Engineer: The target is glutathione S-transferase.

Target sequence: MAPKLYCTKESGNCYKVRLLASFLDLQLDQVEVDFFNIQHRSPEFLAINPRGELPTLVDEGKVFNDSSVILVYLAGTNPDPSSKTVPSSYWSSDVVEQASIVDWLAFTASWIQFGLSKARAIVSFNWPADASEETLTEAKNRGMKSLEILEKRLEKEQWLALARPTVADVSVFVYVALAHMGDISLDPYPAVKAWIERIQGLPRFIPLDGLDKAMHQR

Starting binder: MTREEKLEMLRKVLQSPGFLGFSDEDAKEEHKEIMKLDDEDLDETYDEIIEIYDILLEDFFRII

Predicted starting complex, target first:
Amino acid sequence: MAPKLYCTKESGNCYKVRLLASFLDLQLDQVEVDFFNIQHRSPEFLAINPRGELPTLVDEGKVFNDSSVILVYLAGTNPDPSSKTVPSSYWSSDVVEQASIVDWLAFTASWIQFGLSKARAIVSFNWPADASEETLTEAKNRGMKSLEILEKRLEKEQWLALARPTVADVSVFVYVALAHMGDISLDPYPAVKAWIERIQGLPRFIPLDGLDKAMHQR
Amino acid sequence: MTREEKLEMLRKVLQSPGFLGFSDEDAKEEHKEIMKLDDEDLDETYDEIIEIYDILLEDFFRII
């Protein structure tokens, strides 16, 4: 049975899982959950995942939540299309390499989440409707500092964690590529822009279709 | 909050992209009907809509 992904189409965190699955040539059984009608908190969905979170992966009767956890699980339990060995090249069996990858997963969950992702929510989704200018400015400042950290790393390295693409790159990529939705320009960050192009050039890359536009744009 | 303030907040909330599955046109029509309510019915409607919206706020940027 294919792993089942509970997701919503506007979610950058759900896209991370789809992107990795595509890189691994892995089929997912995708189930849309209507987030904007709060179906992620329905009794039916809470019976699957009591946290009511998206993305949620169900595989072999096990439930995984948080996009970073799902990325590690899928990259760690499935082969690359070419090597056929497990873990895939997007993960590692070496604990030092794992620590390097997890460093960037933690960066995503803190710096990216509360910066670029939050700015996108405010600017493109009007979330919250009464967000202050100060709240938006703080999110944008954290977003720009995140991009500075990424720029310094990518001036010296082609990929974030290792000498190859990993779930670190998949995790960080999405909200960086969507920075314009929070009114944050990538023009000051040429190494970041080059890294985006490298990711987009990987086999089985899937476009951000629909994620780069808010529903019901005025 | 005054009546005017409640109506303006609801206008912004209903127009948030995707809220309750509303198109822009559905959101405007819903707000138009809300504007017809007396103050008591408006207060009740305001509380109901804001409660739903607050649920989404807590989850929004972690999920979307």
């Amino acid at each position: 049975m294919a792993p089942k992904l509970y997701c919503t189409k506007e979610s950058g965190n759900c896209y991370k899982v789809r992107l990795l699955a595509s890189f691994l040539d892995l089929q997912l059984d995708q189930v849309e959950v209507d987030f904007f009608n709060i179906q992620h908190r329905s009794p039916e969905f809470l019976a699957i995942n009591p946290r009511g979170e998206l993305p949620t992966l169900v595989d072999e009767g096990k439930v995984f939540n948080d996009s970073s956890v799902i990325l590690v699980y899928l990259a760690g339990t499935n082969p690359d299309p070419s090597s056929k060995t497990v873990p895939s090249s997007y993960w590692s069996s070496d604990v030092v390499e794992q620590a390097s990858i997890v460093d960037w997963l933690a960066f995503t969950a803190s710096w990216i989440q509360f910066g670029l992702s939050k700015a996108r929510a405010i600017v493109s989704f009007n979330w919250p409707a009464d967000a202050s200018e100060e709240t938006l400015t703080e999110a944008k400042n954290r977003g720009m500092k995140s991009l500075e950290i990424l720029e310094k790393r990518l001036e010296k390295e082609q990929w974030l964690a290792l000498a190859r693409p990993t779930v670190a790159d998949v995790s960080v990529f999405v909200y960086v590529a969507l920075a314009h939705m929070g009114d944050i320009s990538l023009d000051p960050y040429p190494a970041v822009k080059a890294w985006i192009e490298r990711i987009q050039g990987l086999p089985r890359f899937i476009p951000l279709d629909g994620l780069d536009k808010a529903m019901h744009q005025r | 909050m005054t009546r005017e303030e409640k109506l303006e907040m609801l206008r912004k909330v209903l127009q948030s992209p995707g809220f309750l599955g509303f198109s822009d046109e559905d959101a405007k029509e819903e707000h138009k009907e809300i504007m017809k309510l007396d103050d008591e019915d408006l207060d009740e409607t305001y509380d109901e809509i804001i409660e739903i919206y607050d649920i989404l706020l807590e989850d929004f940027f972690r999920i979307i």

All structures and binding outcomes here are computed, not measured.

If the first trial's D54N/I55E were adopted in the binder, would it be worth keeping?

Analyst: Not especially; predicted binding barely changes, so the start remains the parent sequence. Both positions lie in the binder's third helix, and 54 has no steady target contact with either residue. I55 rests against target I38 and R41, whereas glutamate only grazes them, which suggests that this packing is dispensable.

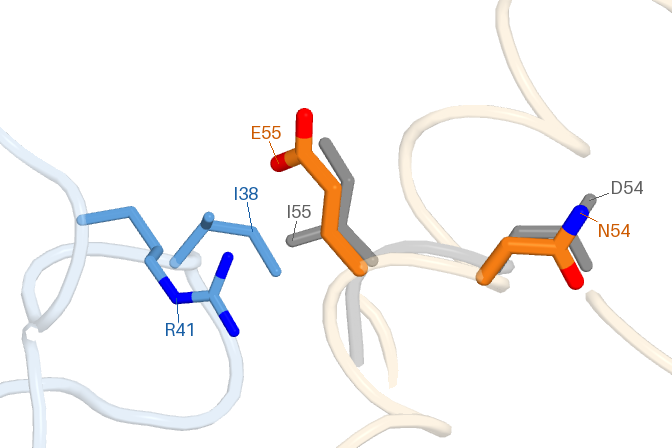
D54N/I55E near target I38 and R41, with old side chains gray, new ones orange and target residues blue. Dashes in these pictures mark polar contacts in a single prediction; the discussion ignores those that don't recur across predictions.

Engineer: Following K12I/G18I/R62F/I64Y, how does the binder compare with the parent sequence?

Analyst: It is predicted to bind worse, and no reliable bound arrangement emerges. In the parent, R62 forms a salt bridge with target E53, which phenylalanine cannot do. The terminal I64 nestles against target E10, F35, F36 and F125, its backbone hydrogen-bonded to G12, R120 and Y175. Tyrosine may fit poorly there, but any of the mutations could be responsible.

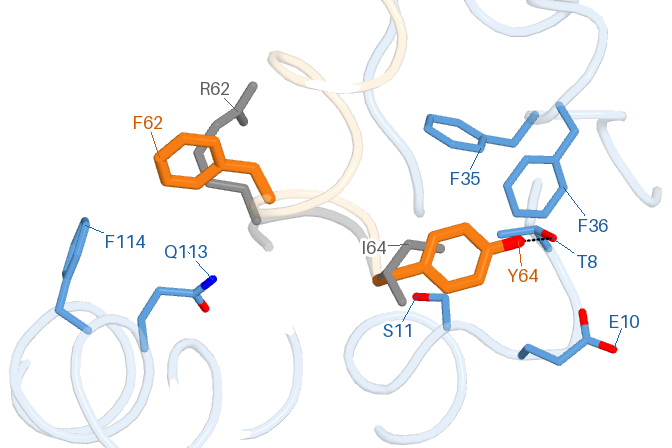
R62F and I64Y with target E10, F35, F36 and Q113.

Engineer: Would L20M/R62K be expected to raise or lower binding?

Analyst: Neither; it would likely leave binding unchanged, and the parent stays. Binder loop position 20 only brushes target F36 and N37 either way. K62 keeps the backbone hydrogen bond to target N13 and trades the E53 salt bridge for one with D66, so either positive side chain seems to find an acidic partner.

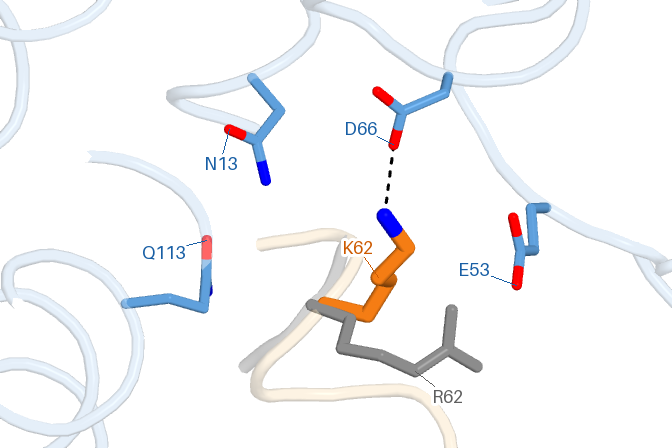
R62K with target N13, E53 and D66.

Engineer: Is S23A/I64R an upgrade?

Analyst: No, more of a predicted sidegrade, so it isn't kept. Binder loop position 23 hardly reaches the target. R64 leaves the isoleucine's pocket and forms salt bridges with target E53 and D66, though it sits near the like-charged R51. Binder F60 also loses target F36, A121 and F125. The new polar contacts may offset the lost packing.

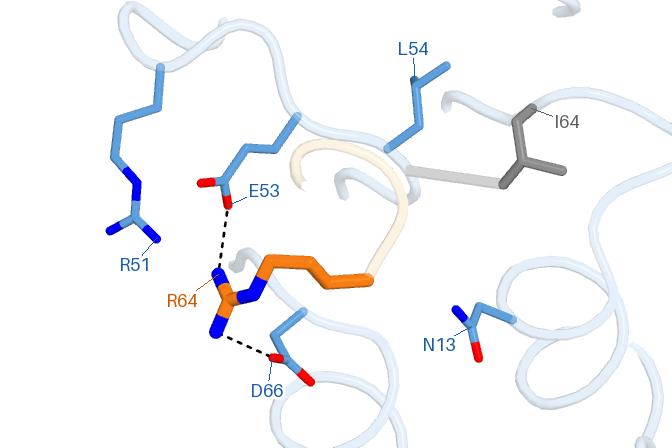
I64R, with the old binder laid onto the new pose, near target R51, E53 and D66.

Engineer: If we make F19R/D24Q/D59E/F61G, do we lose affinity?

Analyst: Yes, predicted affinity falls, and the binder cannot be placed with confidence. In the parent's third helix, D59 bonds to target H40 and R41, while F61 lies against Q113, F114 and K118. Glycine removes that side chain and tends to weaken helices. That is a plausible cause, though the other mutations may contribute.

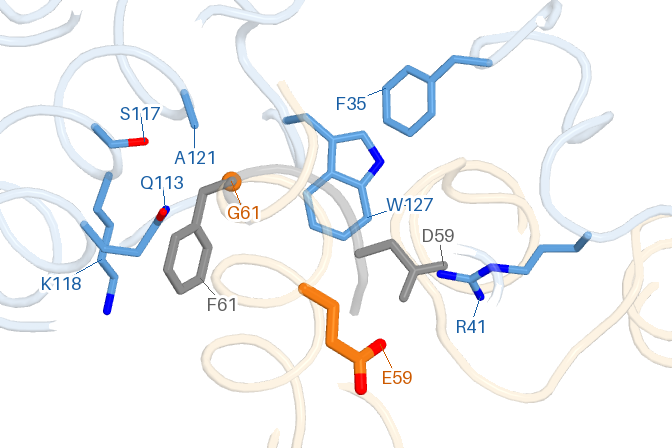
D59E and F61G with target R41, Q113 and K118.

Engineer: Would D24P/R62K be worth keeping?

Analyst: Yes, predicted binding improves, and this becomes the parent sequence. P24 touches target H216 as aspartate did. K62 retains the E53 salt bridge but loses the backbone bond to target N13, so the contacts don't explain the gain. Proline might steady the start of the binder's second helix, but that mutation is not tested alone.

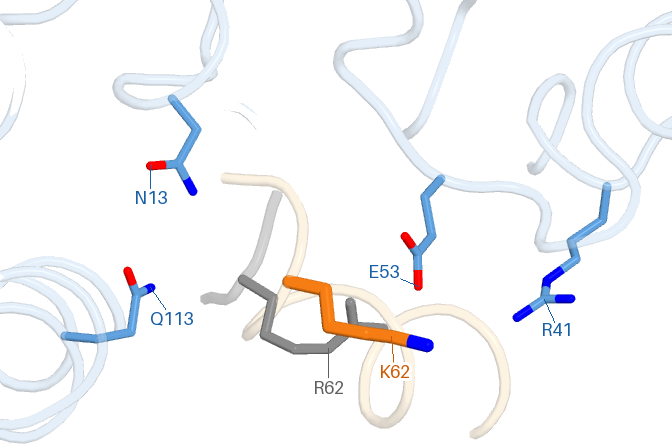
R62K with target N13, R41 and E53.

Engineer: Following P17S/K62R, how does the binder compare?

Analyst: It is predicted to bind comparably, so the parent is unchanged. In the binder's loop, serine supplies the backbone NH that proline lacks, and position 17 gains hydrogen bonds with target F125, W127 and M215. R62 keeps the E53 salt bridge but approaches the target's positive R41. The effects could cancel, or both could be small.

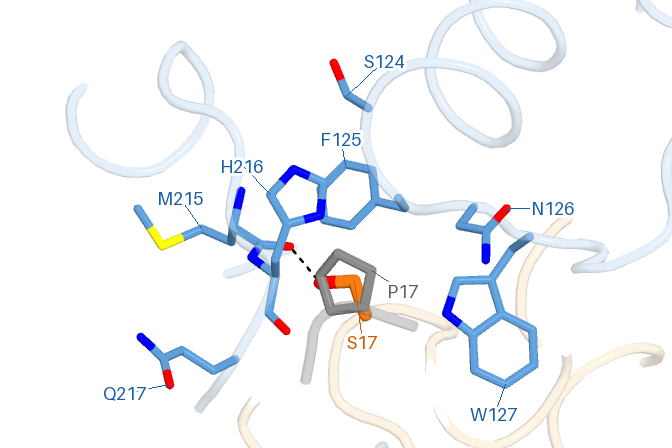
P17S with target F125, W127 and M215.

Engineer: Would V13N/I63Q be expected to raise or lower binding?

Analyst: Lower it sharply, most likely, with no dependable pose remaining. V13, in the binder's first helix, scarcely meets target A129. I63 sits against target F35, E53 and L54, with a backbone bond to S11. A polar glutamine may suit that largely hydrophobic spot poorly, while asparagine at 13 could disturb the binder's own fold.

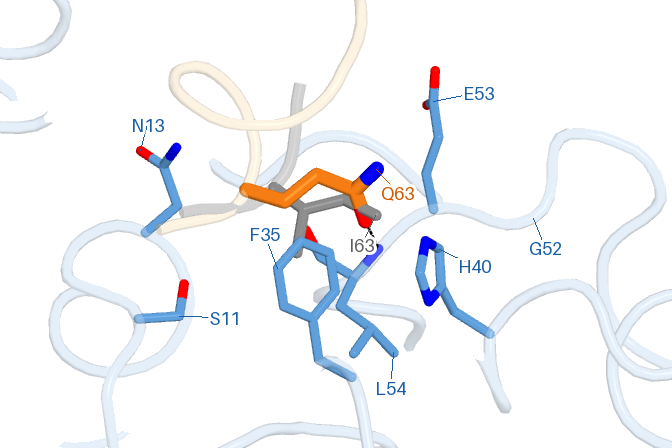
I63Q with target S11, F35, E53 and L54.

Engineer: Is G21Q/I64D an upgrade?

Analyst: No, a predicted downgrade. Binder loop position 21 stays peripheral. D64 gains a salt bridge with target R120 but gives up the isoleucine's packing and its backbone bond with G12. Binder F60 also loses target F35, F36 and F125. The new polar contacts apparently fail to compensate here, unlike those of arginine earlier.

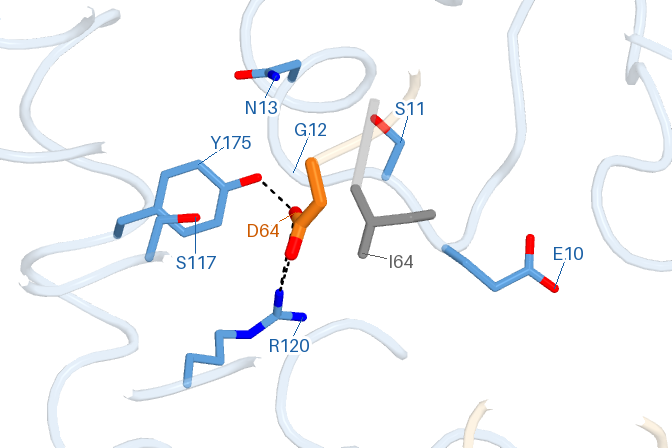
I64D with target G12, R120 and Y175.

Engineer: If we make P17S/I64F, do we lose affinity?

Analyst: No, we are predicted to gain it, and both mutations enter the parent sequence. S17 again forms backbone bonds with target F125 and W127. F64 preserves the backbone bonds to target G12, R120 and Y175, and its ring lies against E10, S11, F35 and F36, now reaching T8 while leaving F125. It may fill the pocket better. The earlier neutral trial with P17S points toward I64F, but K62R clouds that comparison.

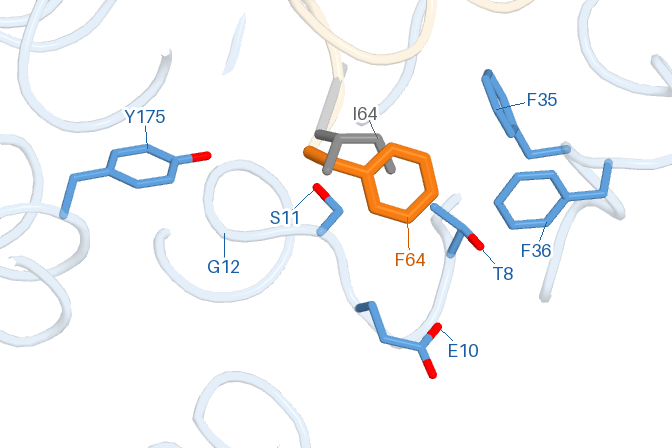
I64F with target T8, E10, F35 and F36.

Engineer: If S17R/I55E/L56S/F64L were adopted, would it be worth keeping?

Analyst: No, predicted binding declines steeply. R17 gains a salt bridge with target E10 but loses the backbone bonds to F125 and W127, and E55 has no lasting contact. S56 gives up the leucine's hold on target F35. L64 keeps its backbone bonds but shifts from target T8, S11, F35 and F36 toward A121 and F125. Reduced packing around F35 may be part of the cost.

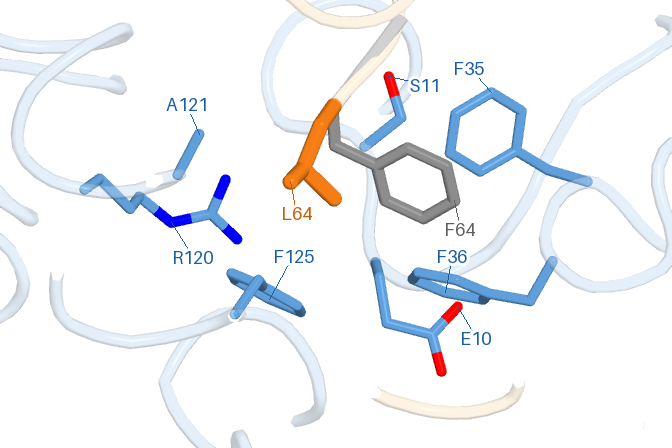
F64L with target F35, F36, A121 and F125.

Engineer: Following F22L/M35Q/L57A/F61M, how does the binder compare?

Analyst: It is predicted to bind better, making this the new parent sequence. Binder L22 just skims target H216, and binder position 35 stays off the interface. A57 retains target W127 but loses P128. M61 still lies against target F114 and K118 and keeps its backbone bond to Q113, so a ring seems unnecessary there. Binder L56 picks up target F36 as F60 and F64 release it. These shifts don't clearly explain the gain.

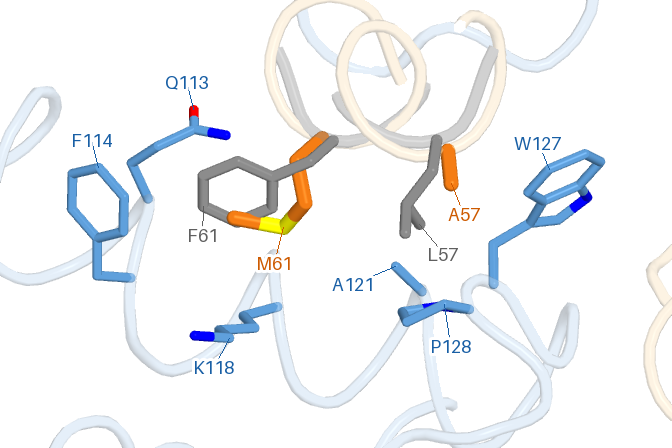
L57A and F61M with target F114, K118, W127 and P128.

Engineer: Relative to that parent, would L20A/F60A be expected to raise or lower binding?

Analyst: Lower it greatly, most likely. Binder position 20 has no stable target contact before or after. F60, in the third helix, sits among target F35, A121, F125, W127 and M215, and alanine reaches only W127. Emptying this hydrophobic site is the likeliest cause, although L20A isn't tested separately.

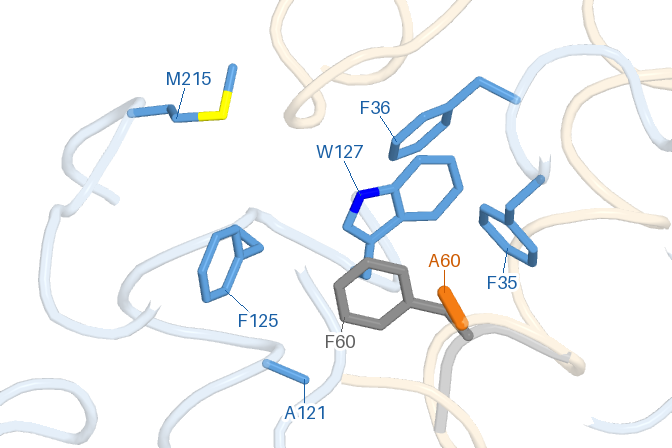
F60A with target F35, A121, F125, W127 and M215.

Engineer: Is S16G/G21K/L56H/F64W an upgrade?

Analyst: No, a large predicted downgrade. G16 loses the serine's hydrogen bond to the backbone of target N126 and may loosen the binder's loop. Yet K21 gains a salt bridge with target D34, H56 adds a bond to the backbone of F36, and W64 stays in the pocket with its backbone bonds intact. Tryptophan could be too bulky, or histidine too polar, but the contacts don't settle it.

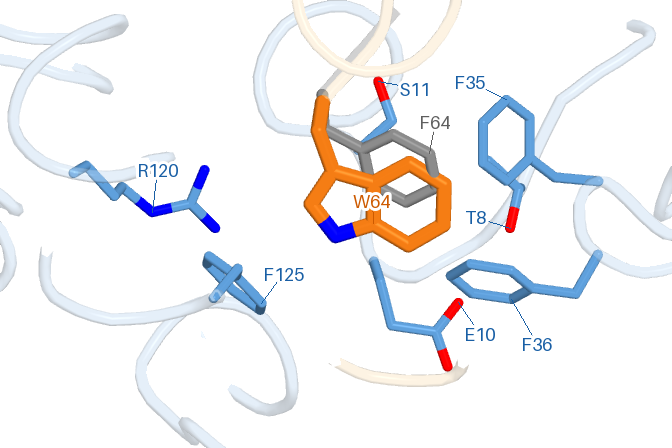
F64W with target T8, E10, F35, F36 and F125.

Engineer: If we make V13I/S17N, do we lose affinity?

Analyst: Yes, predicted affinity falls a long way. I13 sits more firmly against target A129. N17 keeps its backbone bonds and adds contact with target A214 and H216, but loses the serine's side-chain bond to the backbone of F125. Binder F60 and F64 both lose target M215. The larger side chains may displace their neighbors, though neither can be singled out.

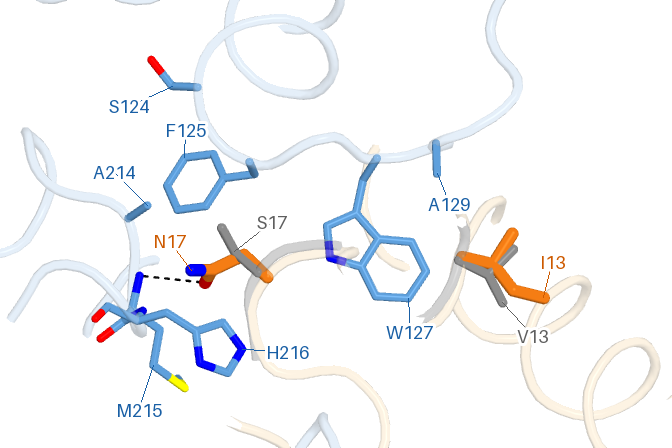
V13I/S17N with target F125, A129, M215 and H216.

Engineer: Would S16A/F60I/K62R/F64L be worth keeping?

Analyst: No, predicted binding declines heavily. A16 has no hydroxyl to bond with target N126. I60 keeps target F35 and W127 but loses A121, F125 and M215, while L64 again withdraws from T8, S11 and F35. R62 forms a salt bridge with target E53, apparently too little to compensate. Aliphatic side chains may not fill the space the rings occupied.

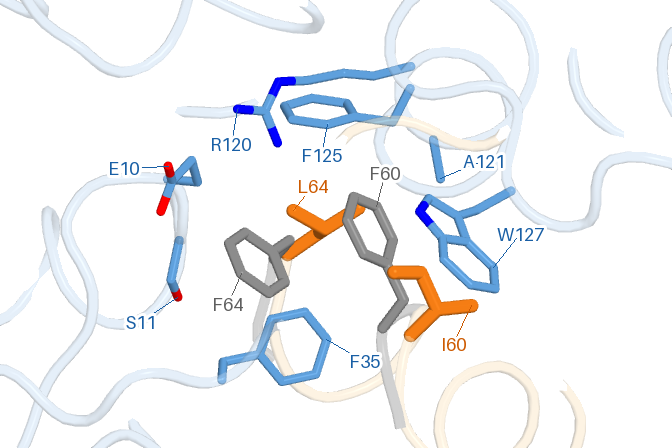
F60I and F64L with target F35, A121, F125 and W127.

Engineer: Which design comes out best overall?

Analyst: The one carrying P17S/F22L/D24P/M35Q/L57A/F61M/R62K/I64F. It is predicted to bind far better than the start, and its modelled interface is confident.

Final binder: MTREEKLEMLRKVLQSSGFLGLSPEDAKEEHKEIQKLDDEDLDETYDEIIEIYDILAEDFMKIF

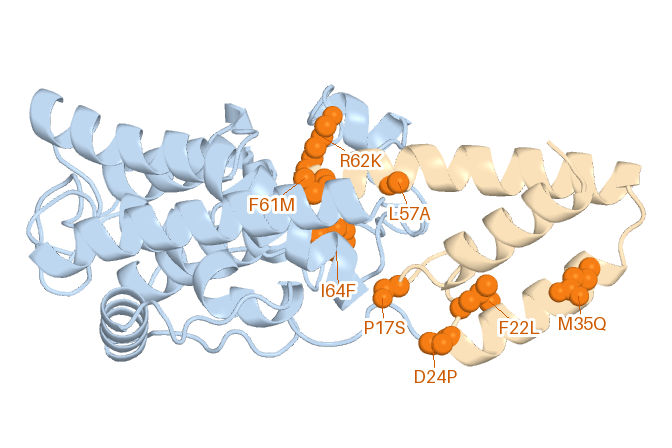
The final complex, with the target pale blue, the binder pale orange and side chains that differ from the start as orange spheres.

Engineer: What does this target want from a binder?

Analyst: The predictions favor a hydrophobic end to the third helix, with phenylalanine at binder position 60 among target F35, F125 and W127. They favor another at 64, against target T8, E10 and F35, with its backbone bonded to G12, R120 and Y175. Binder L56 and I63 add packing around target F35, and either methionine or phenylalanine serves at 61. Binder D59 pairs with target R41, and 62 accepts lysine or arginine near target E53. In the loop, serines at binder positions 16 and 17 bond to the backbone of target N126 and F125.

The predictions argue against shrinking F60, putting glycine at 61, making 56 or 63 polar, or replacing those serines. At 64, designs with leucine, tryptophan, tyrosine or aspartate fare worse, while arginine holds level with isoleucine by sitting elsewhere. Every trial combines mutations, so these preferences are inferences.